Nanobody replacements at the surface of a Glutamicibacter thioredoxin family protein

The target is a thioredoxin family protein from Glutamicibacter: MKLVLQYFAGCPNWQELEELVLAIMAERNDLELRTQAIATAEEAVEHEFRGSPTLLVDGNDPFASHDAEIGFYCRLYATPSGLAGSPSIEQLRQALAQA

The starting binder is a nanobody (VHH): EVQLVESGGGLVQPGGSLRLSCAASGFTFGSYRMSWVRQAPGKGLEWIGRINDDGYTLVNPSLKSLVTISRDNSKNTLYLQMNSLRAEDTATYYCARSDPHEEITRKDGGEFDYWGQGTTVTVSS

Predicted starting complex, target first:
């Protein structure tokens, strides 16, 4: 399962998301993680970036909604604890569940 | 020419501490992420952790209480401090250069663009 963490350096929440992904990766042998820095609005359009941070799972955003816009911004996630800068670890476990 | 040279390995008793060094040359050290990976005899690779260019560190959760990763960009040197060493920490320890656009991290090491030759740590009573 190929994971890509897309981020914009001005939104530091990607570091927390990466830590959560690494905690899950420690439990499995089938995950690989790559990071992808998005530096400009043009790059955001090119890579269909939906704000920082974004986690792609085999090329797909499991947290995308029809309302998620491509853009160069700090992304918020709805979690059981409210709006946050990354999904909860439980949300990530569900998104990374292998069929 | 990119070179990474690990040093500081050797024989240490269980419960001991050791600091490994990785001397870097041939590139702008402060602009790269750096990683530590180890391989126990007859085993696969195990990713230890990464330190970013700004000093932010990520450590394998199973090793988080045992190791500290640091860097000194003025000396082009990466460090791995290991404490409370156990026999299972016996391994060859490698430093690796991480390119954020081309690196791949996995539980069993990863893909990095340059690796050192390794330094061997033996933990034995």
């Amino acid at each position: 399962m190929k994971l890509v963490l897309q981020y914009f350096a001005g939104c530091p929440n990607w570091q927390e998301l990466e830590e959560l992904v690494l905690a899950i990766m420690a439990e499995r042998n089938d995950l690989e993680l790559r990071t992808q820095a998005i530096a400009t609005a043009e790059e955001a359009v090119e890579h269909e970036f939906r704000g920082s941070p974004t986690l792609l799972v085999d090329g797909n955003d499991p947290f995308a909604s029809h309302d998620a816009e491509i853009g160069f911004y700090c992304r918020l996630y709805a979690t059981p604890s409210g709006l946050a800068g990354s999904p909860s670890i439980e949300q990530l476990r569900q998104a990374l569940a292998q069929a | 020419e990119v070179q990474l040279v690990e040093s500081g390995g050797g024989l240490v008793q269980p419960g001991g501490s050791l600091r490994l060094s990785c001397a870097a040359s041939g590139f702008t050290f402060g602009s790269y992420r750096m990683s530590w990976v180890r391989q126990a005899p007859g085993k696969g690779l195990e990713w230890i952790g990464r330190i970013n260019d700004d000093g932010y560190t990520l450590v394998n959760p199973s090793l988080k209480s045992l190791v500290t990763i640091s860097r000194d960009n003025s000396k082009n040197t990466l460090y791995l401090q290991m404490n409370s060493l156990r026999a299972e920490d016996t391994a060859t320890y490698y430093c690796a250069r991480s390119d954020p656009h081309e690196e791949i991290t996995r539980k069993d090491g990863g893909e990095f663009d340059y690796w050192g030759q390794g330094t061997t740590v033996t933990v034995s009573s």

The site has a helical side, which includes target W14, Q15, E18, E19, L22 and A26, and a strand side, made of target Y7 and the stretch from L31 to A37. The binder's CDR2 and framework cover the helix, while CDR1 and much of CDR3 face the strands. Numbering is sequential along each chain and follows no antibody scheme.

All structures and outcomes here come from computation, and none was measured in an experiment. Each design makes one replacement in the binder and is compared with the parent, meaning the best design up to that point.

1. R50H changes a CDR2 arginine that forms a salt bridge with E18 on the target helix. The replacement is predicted to be damaging, and the starting design remains the parent. No reliable pose emerges, but histidine is shorter and mostly uncharged, so it probably cannot maintain the ion pair.

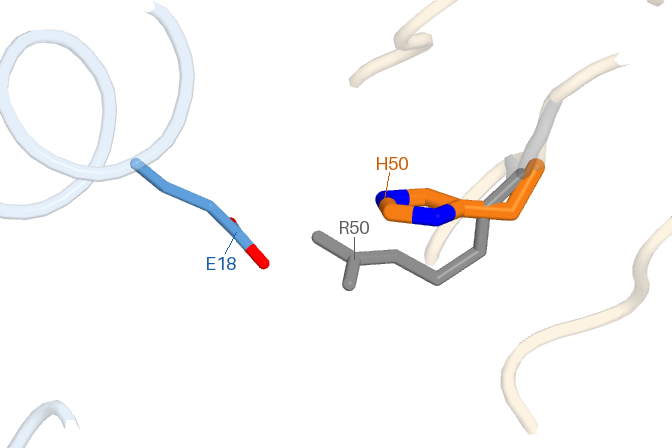
R50H laid onto the parent's pose beside target E18, with the old side chain in gray, the new one in orange and the target residue in blue. Here and below, any dashes link polar atoms that lie close in one sampled model; the text goes by what most predictions agree on, which may be fewer bonds.

2. Binder Y56, also in CDR2, lies against target Q15 and hydrogen bonds to target E19. The prediction for Y56S is damaging, with the binder's placement left uncertain. Serine keeps a hydroxyl, but likely lacks the reach and the flat packing surface that the ring supplies.

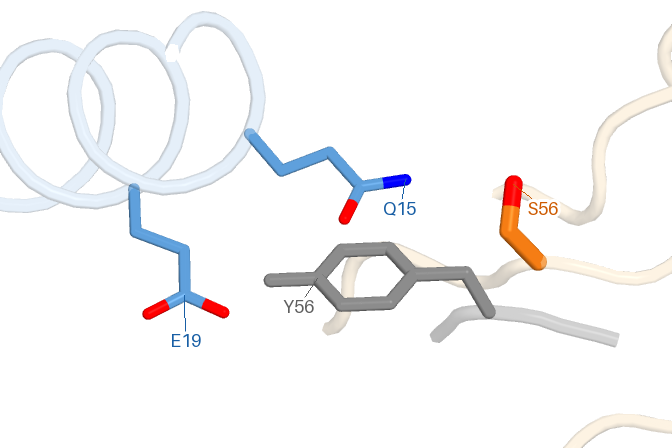
Y56S with target Q15 and E19.

3. L58Y puts an aromatic ring where a CDR2 leucine nestles among target E18, E19 and L22. It is predicted to be damaging. There is no dependable pose to inspect, though tyrosine may be too bulky for a spot so close to the helix.

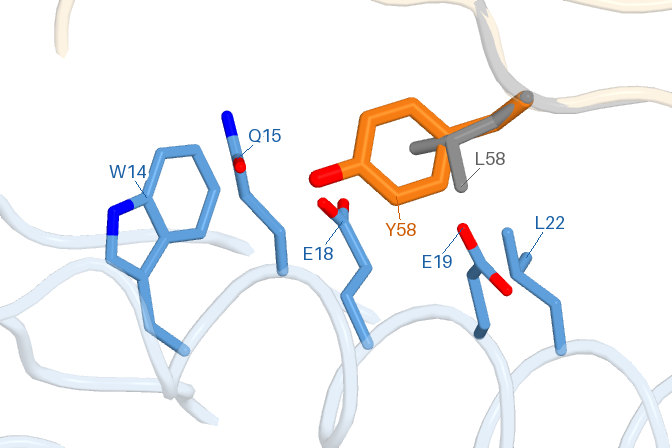
L58Y laid onto the parent's pose, with target W14, Q15, E18, E19 and L22.

4. In CDR3, P100H replaces a proline whose backbone hydrogen bonds to target T35. This is computed to be damaging, and the complex cannot be modelled with confidence. A backbone bond does not itself require proline, so the trouble may lie in accommodating the histidine ring.

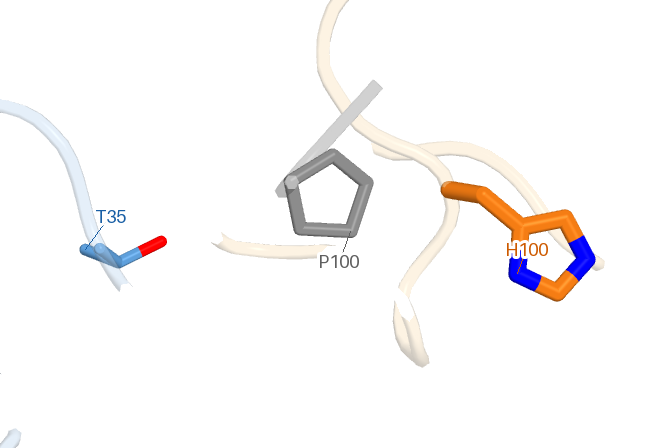
P100H laid onto the parent's pose near target T35.

5. T105I alters a CDR3 residue that pairs backbone to backbone with target L33. The replacement is predicted to be advantageous, and this design becomes the parent. The backbone bond persists, and binder P61 in the framework gains contact with target L22. Isoleucine keeps threonine's strand-friendly branching and plausibly suits the nonpolar surroundings better.

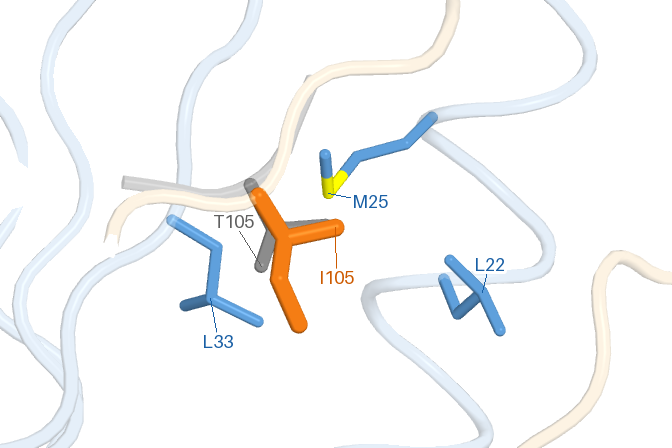
T105I with target L22, M25 and L33.

6. Binder N52 in CDR2 only grazes target W14 and Q15, and N52P makes it a proline. The predicted effect is severely damaging, with no trustworthy pose. Such light contacts do not explain the loss. Proline may instead distort the loop that presents binder R50, Y56 and L58.

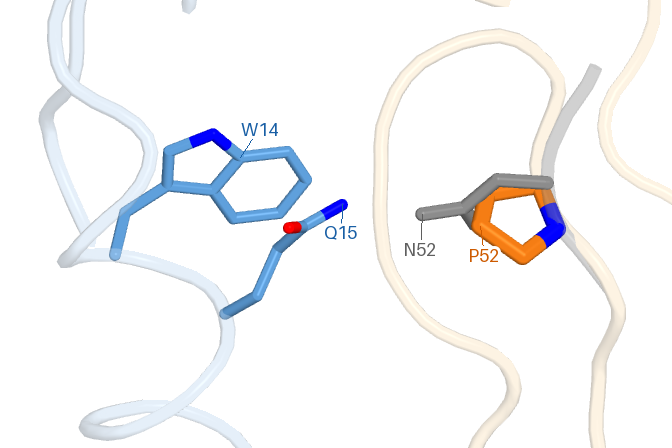
N52P laid onto the parent's pose beside target W14 and Q15.

7. K107L replaces a CDR3 lysine that rests on target A26 and hydrogen bonds to both that residue's backbone and target N29. It is predicted to be strongly damaging. The pose becomes uncertain, but a leucine side chain cannot donate hydrogen bonds, so a polar anchor at the end of the helix is probably lost.

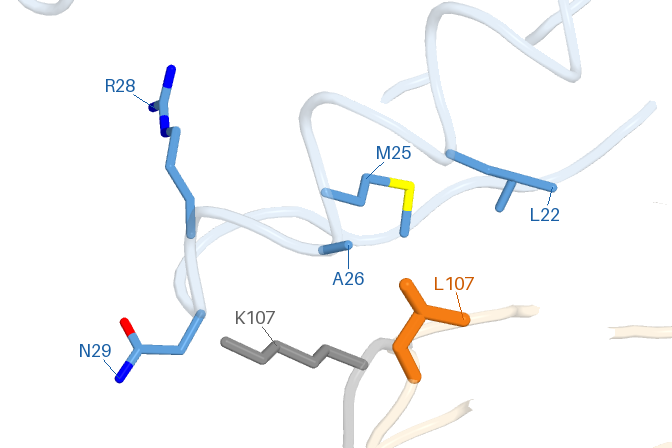
K107L with target L22, M25, A26, R28 and N29.

8. P100N returns to the CDR3 proline and its backbone bond to target T35. Asparagine is predicted to be tolerated, leaving the design about level with the parent, and is not carried forward. It just brushes target Y7, while binder H101 gains a backbone bond with target A37 and binder E102 gains packing and a salt bridge with target R34. The loop seems to trade one contact for others without net benefit.

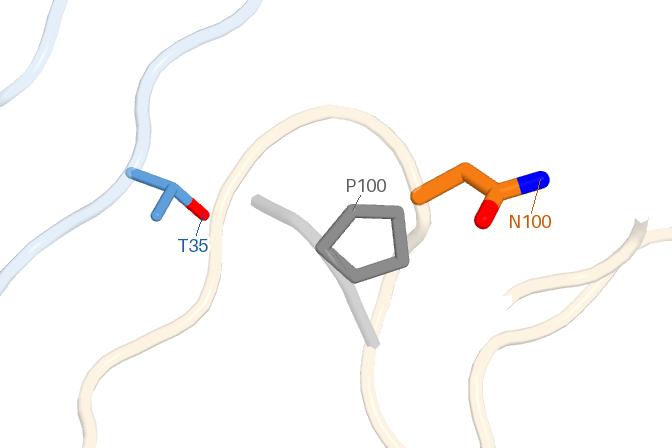
P100N near target T35.

9. R50I exchanges the arginine paired with target E18 for a branched hydrocarbon. This comes out as strongly damaging in the prediction, and no convincing pose is found. Isoleucine would presumably leave the target carboxylate beside a nonpolar group, with no compensating charge.

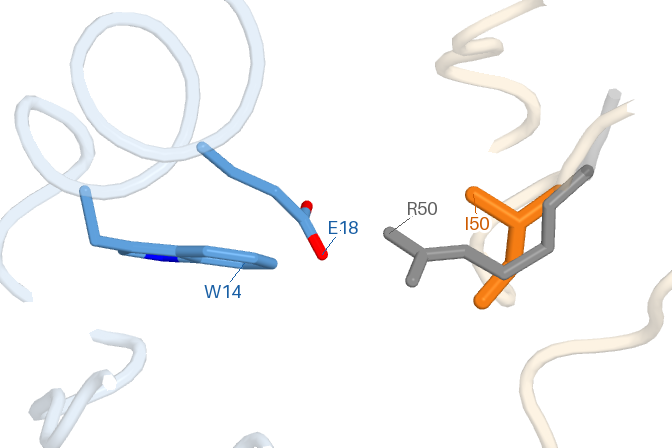
R50I with target W14 and E18.

10. E103T shortens a CDR3 glutamate that makes only glancing contact with target L33 and R34. The replacement is predicted to be damaging. Binder T103 and H101 gain backbone bonds with target T35 and A37 respectively, and binder Y56 reaches target W14. Meanwhile, binder R33 shifts its hydrogen bond to the backbone of target T35, and binder P61 leaves target A26. These mixed changes offer no clear explanation.

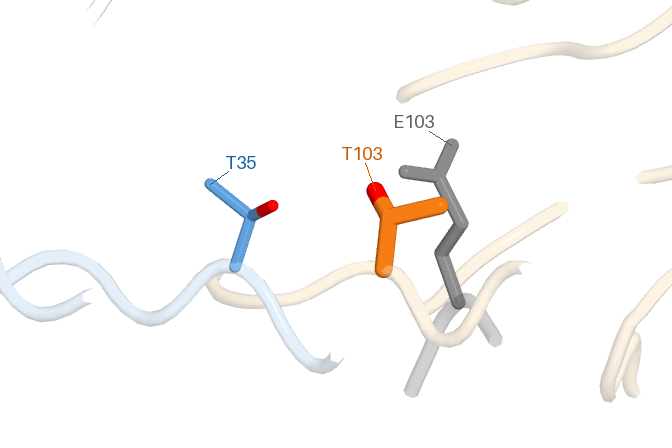
E103T beside target T35.

11. With R50L, leucine takes the place of the CDR2 arginine that bridges to target E18. The computed effect is severely damaging, and the binding geometry is unresolved. Leucine and isoleucine branch differently yet fare alike, which points to the missing charge and reach as the likely problem.

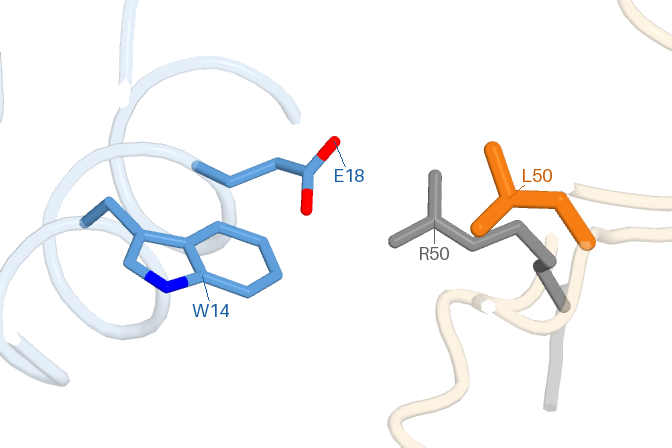
R50L with target W14 and E18.

12. In CDR1, R33W replaces an arginine that hydrogen bonds to target Y7 and T35. It is predicted to be advantageous, making R33W/T105I the parent. The tryptophan lies against target Y7, W14 and T35. Binder E103 gains a backbone bond with target T35 and binder I105 now packs against target L33, although binder E111 comes near the like-charged target E32. The indole probably fills an aromatic patch and helps CDR3 settle along the strand.

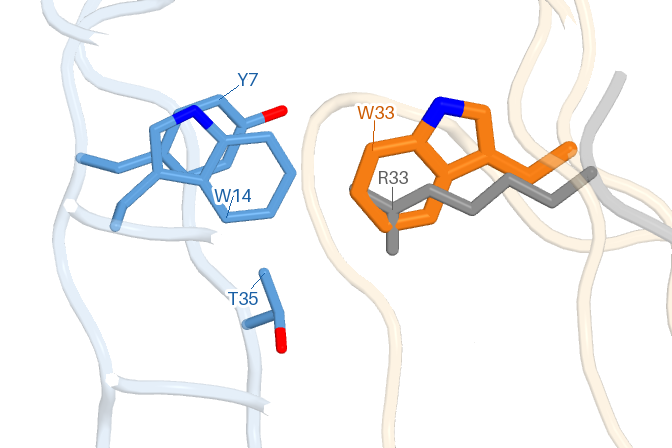
R33W with target Y7, W14 and T35.

13. Binder E103 now pairs with the backbone of target T35 and sits near the negative charge of target E18. Replacing it through E103L is predicted to be strongly damaging. The backbone bond survives, but packing is lost between binder I105 and target L33, and between binder P61 and target A26. Any relief of repulsion is apparently outweighed by poorer seating elsewhere.

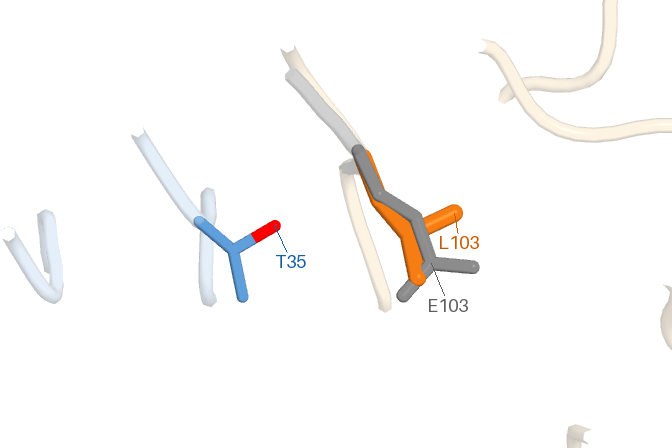
E103L beside target T35.

14. W33T puts a small polar residue in place of the CDR1 tryptophan covering target Y7, W14 and T35. The prediction is severely damaging, with no well-defined pose. Threonine is likely too small to span those residues, consistent with this patch favoring a broad side chain.

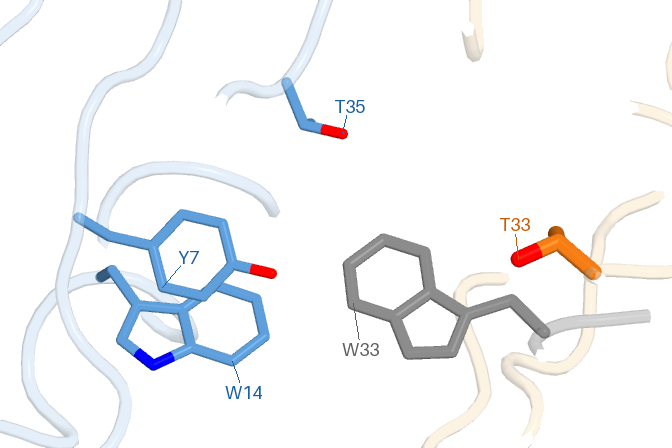
W33T with target Y7, W14 and T35.

15. E103G removes the binder side chain near target E18, at the position that shares a backbone bond with target T35. This is predicted to be damaging. Glycine only skims target L33, R34 and T35, the backbone bond disappears, and binder I105 loses its packing with target L33. Added flexibility may loosen the strand pairing.

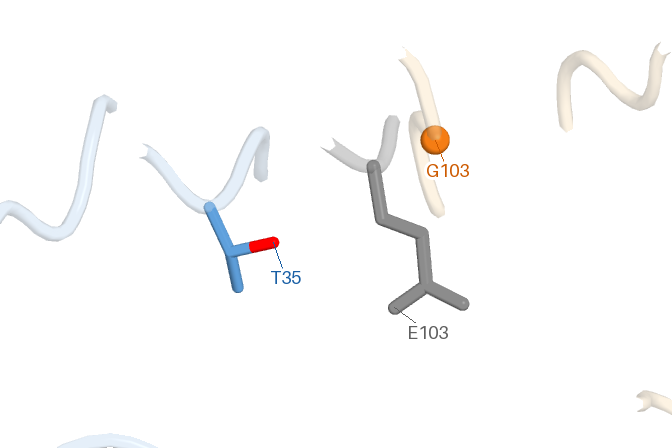
E103G beside target T35.

16. H101R changes a CDR3 histidine that touches target A37 and pairs with its backbone. The replacement is predicted to be advantageous, and the parent becomes R33W/H101R/T105I. Arginine keeps the backbone bond and trades the packing for a salt bridge with target E43. Its length and charge probably let it engage an acid that histidine leaves unused.

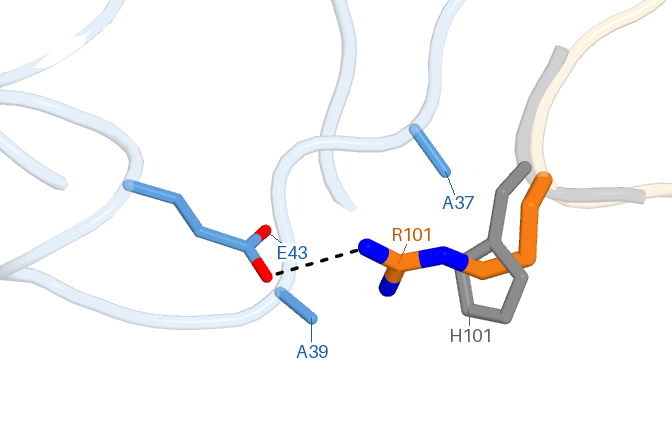
H101R with target A37, A39 and E43.

17. E111P replaces a CDR3 glutamate lying close to another acid, target E32. It is computed to be strongly damaging. Proline makes no consistent target contact, and binder P61 loses touch with target A26. The like-charge pairing is gone, but proline's restricted backbone may disturb the shape of CDR3 at a greater cost.

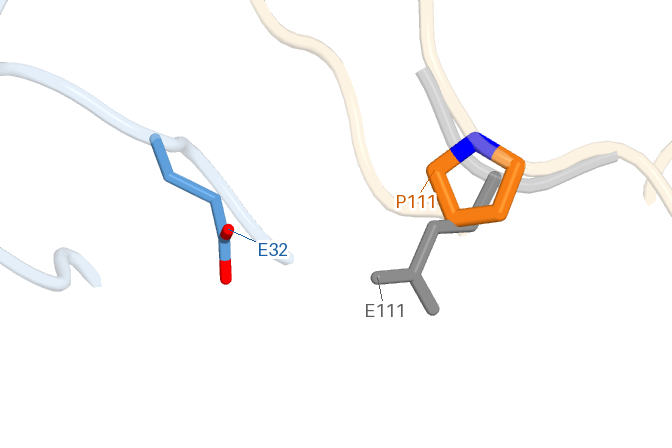
E111P near target E32.

18. R50G strips away the CDR2 side chain that pairs with target E18. The predicted result is severely damaging, and the binder cannot be placed reliably. Histidine, isoleucine, leucine and glycine all fall short of arginine here, which suggests that the salt bridge is a major anchor.

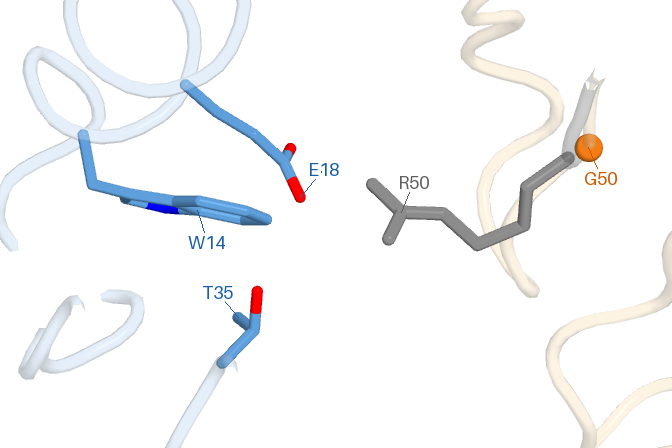
R50G laid onto the parent's pose, with target W14, E18 and T35.

19. I104W enlarges a CDR3 isoleucine that sits against target E32 and R34. It is predicted to be strongly damaging. Tryptophan touches both and adds target K2 and L33, but binder R101 loses its backbone bond with target A37 and binder R106 its salt bridge with target E32. Binder E103 also moves away from target E18. The bulky ring seems to gain surface by displacing polar contacts on either side.

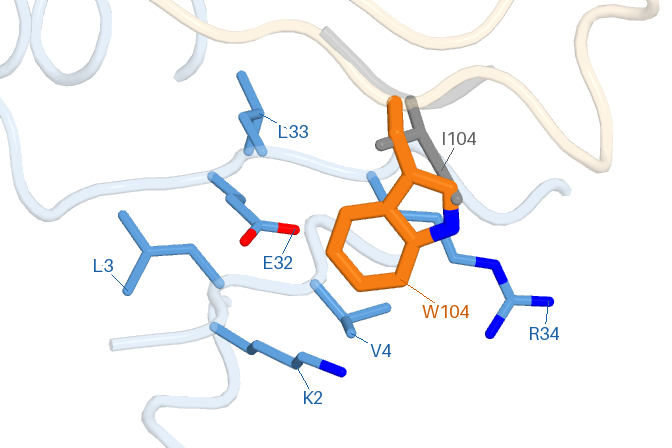
I104W with target K2, L3, V4, E32, L33 and R34.

The best design overall is R33W/H101R/T105I: EVQLVESGGGLVQPGGSLRLSCAASGFTFGSYWMSWVRQAPGKGLEWIGRINDDGYTLVNPSLKSLVTISRDNSKNTLYLQMNSLRAEDTATYYCARSDPREEIIRKDGGEFDYWGQGTTVTVSS

It is predicted to be far better than the starting design, and its interface is modelled with moderate confidence.

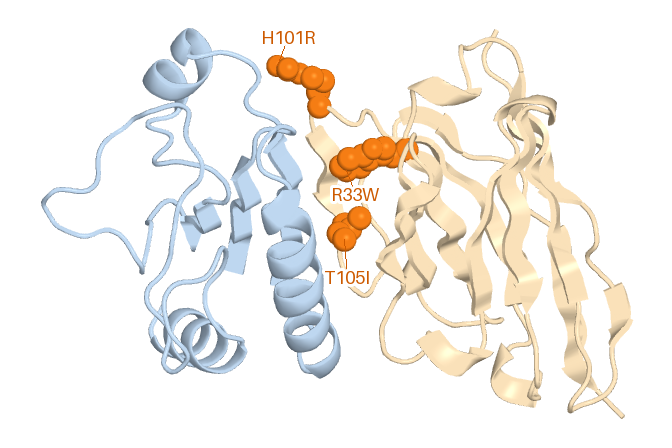
The whole final complex, with the target in pale blue, the binder in pale orange and the R33W/H101R/T105I side chains as orange spheres.

Along the target helix, the predictions favor long polar side chains around a modest nonpolar patch. Binder R50 pairs with target E18, binder Y56 reaches target Q15 and E19, and binder K107 hydrogen bonds to target A26 and N29. Binder L58 covers target L22 together with framework W47 and P61, though those two framework positions are not varied here. Where helix meets strand, around target W14 and T35, a large aromatic at binder position 33 does best.

Along the target strand, the predictions favor a CDR3 that pairs its backbone at positions 101, 103 and 105 with target A37, T35 and L33. The preferred binder side chains are arginine at 101 to reach target E43, isoleucine at 104 and 105, and glutamate at 103 despite the nearby target acid. Binder E102 and R106 add modelled salt bridges with target R34 and E32.

The changes to avoid in the binder, by these predictions, are removing the charge at 50 or 107, shrinking 33 or 56, placing larger rings at 58, 100 or 104, and introducing proline at 52 or 111. An extra contact or the removal of a like-charge pair can leave a design worse off when the rest of the interface loses its fit.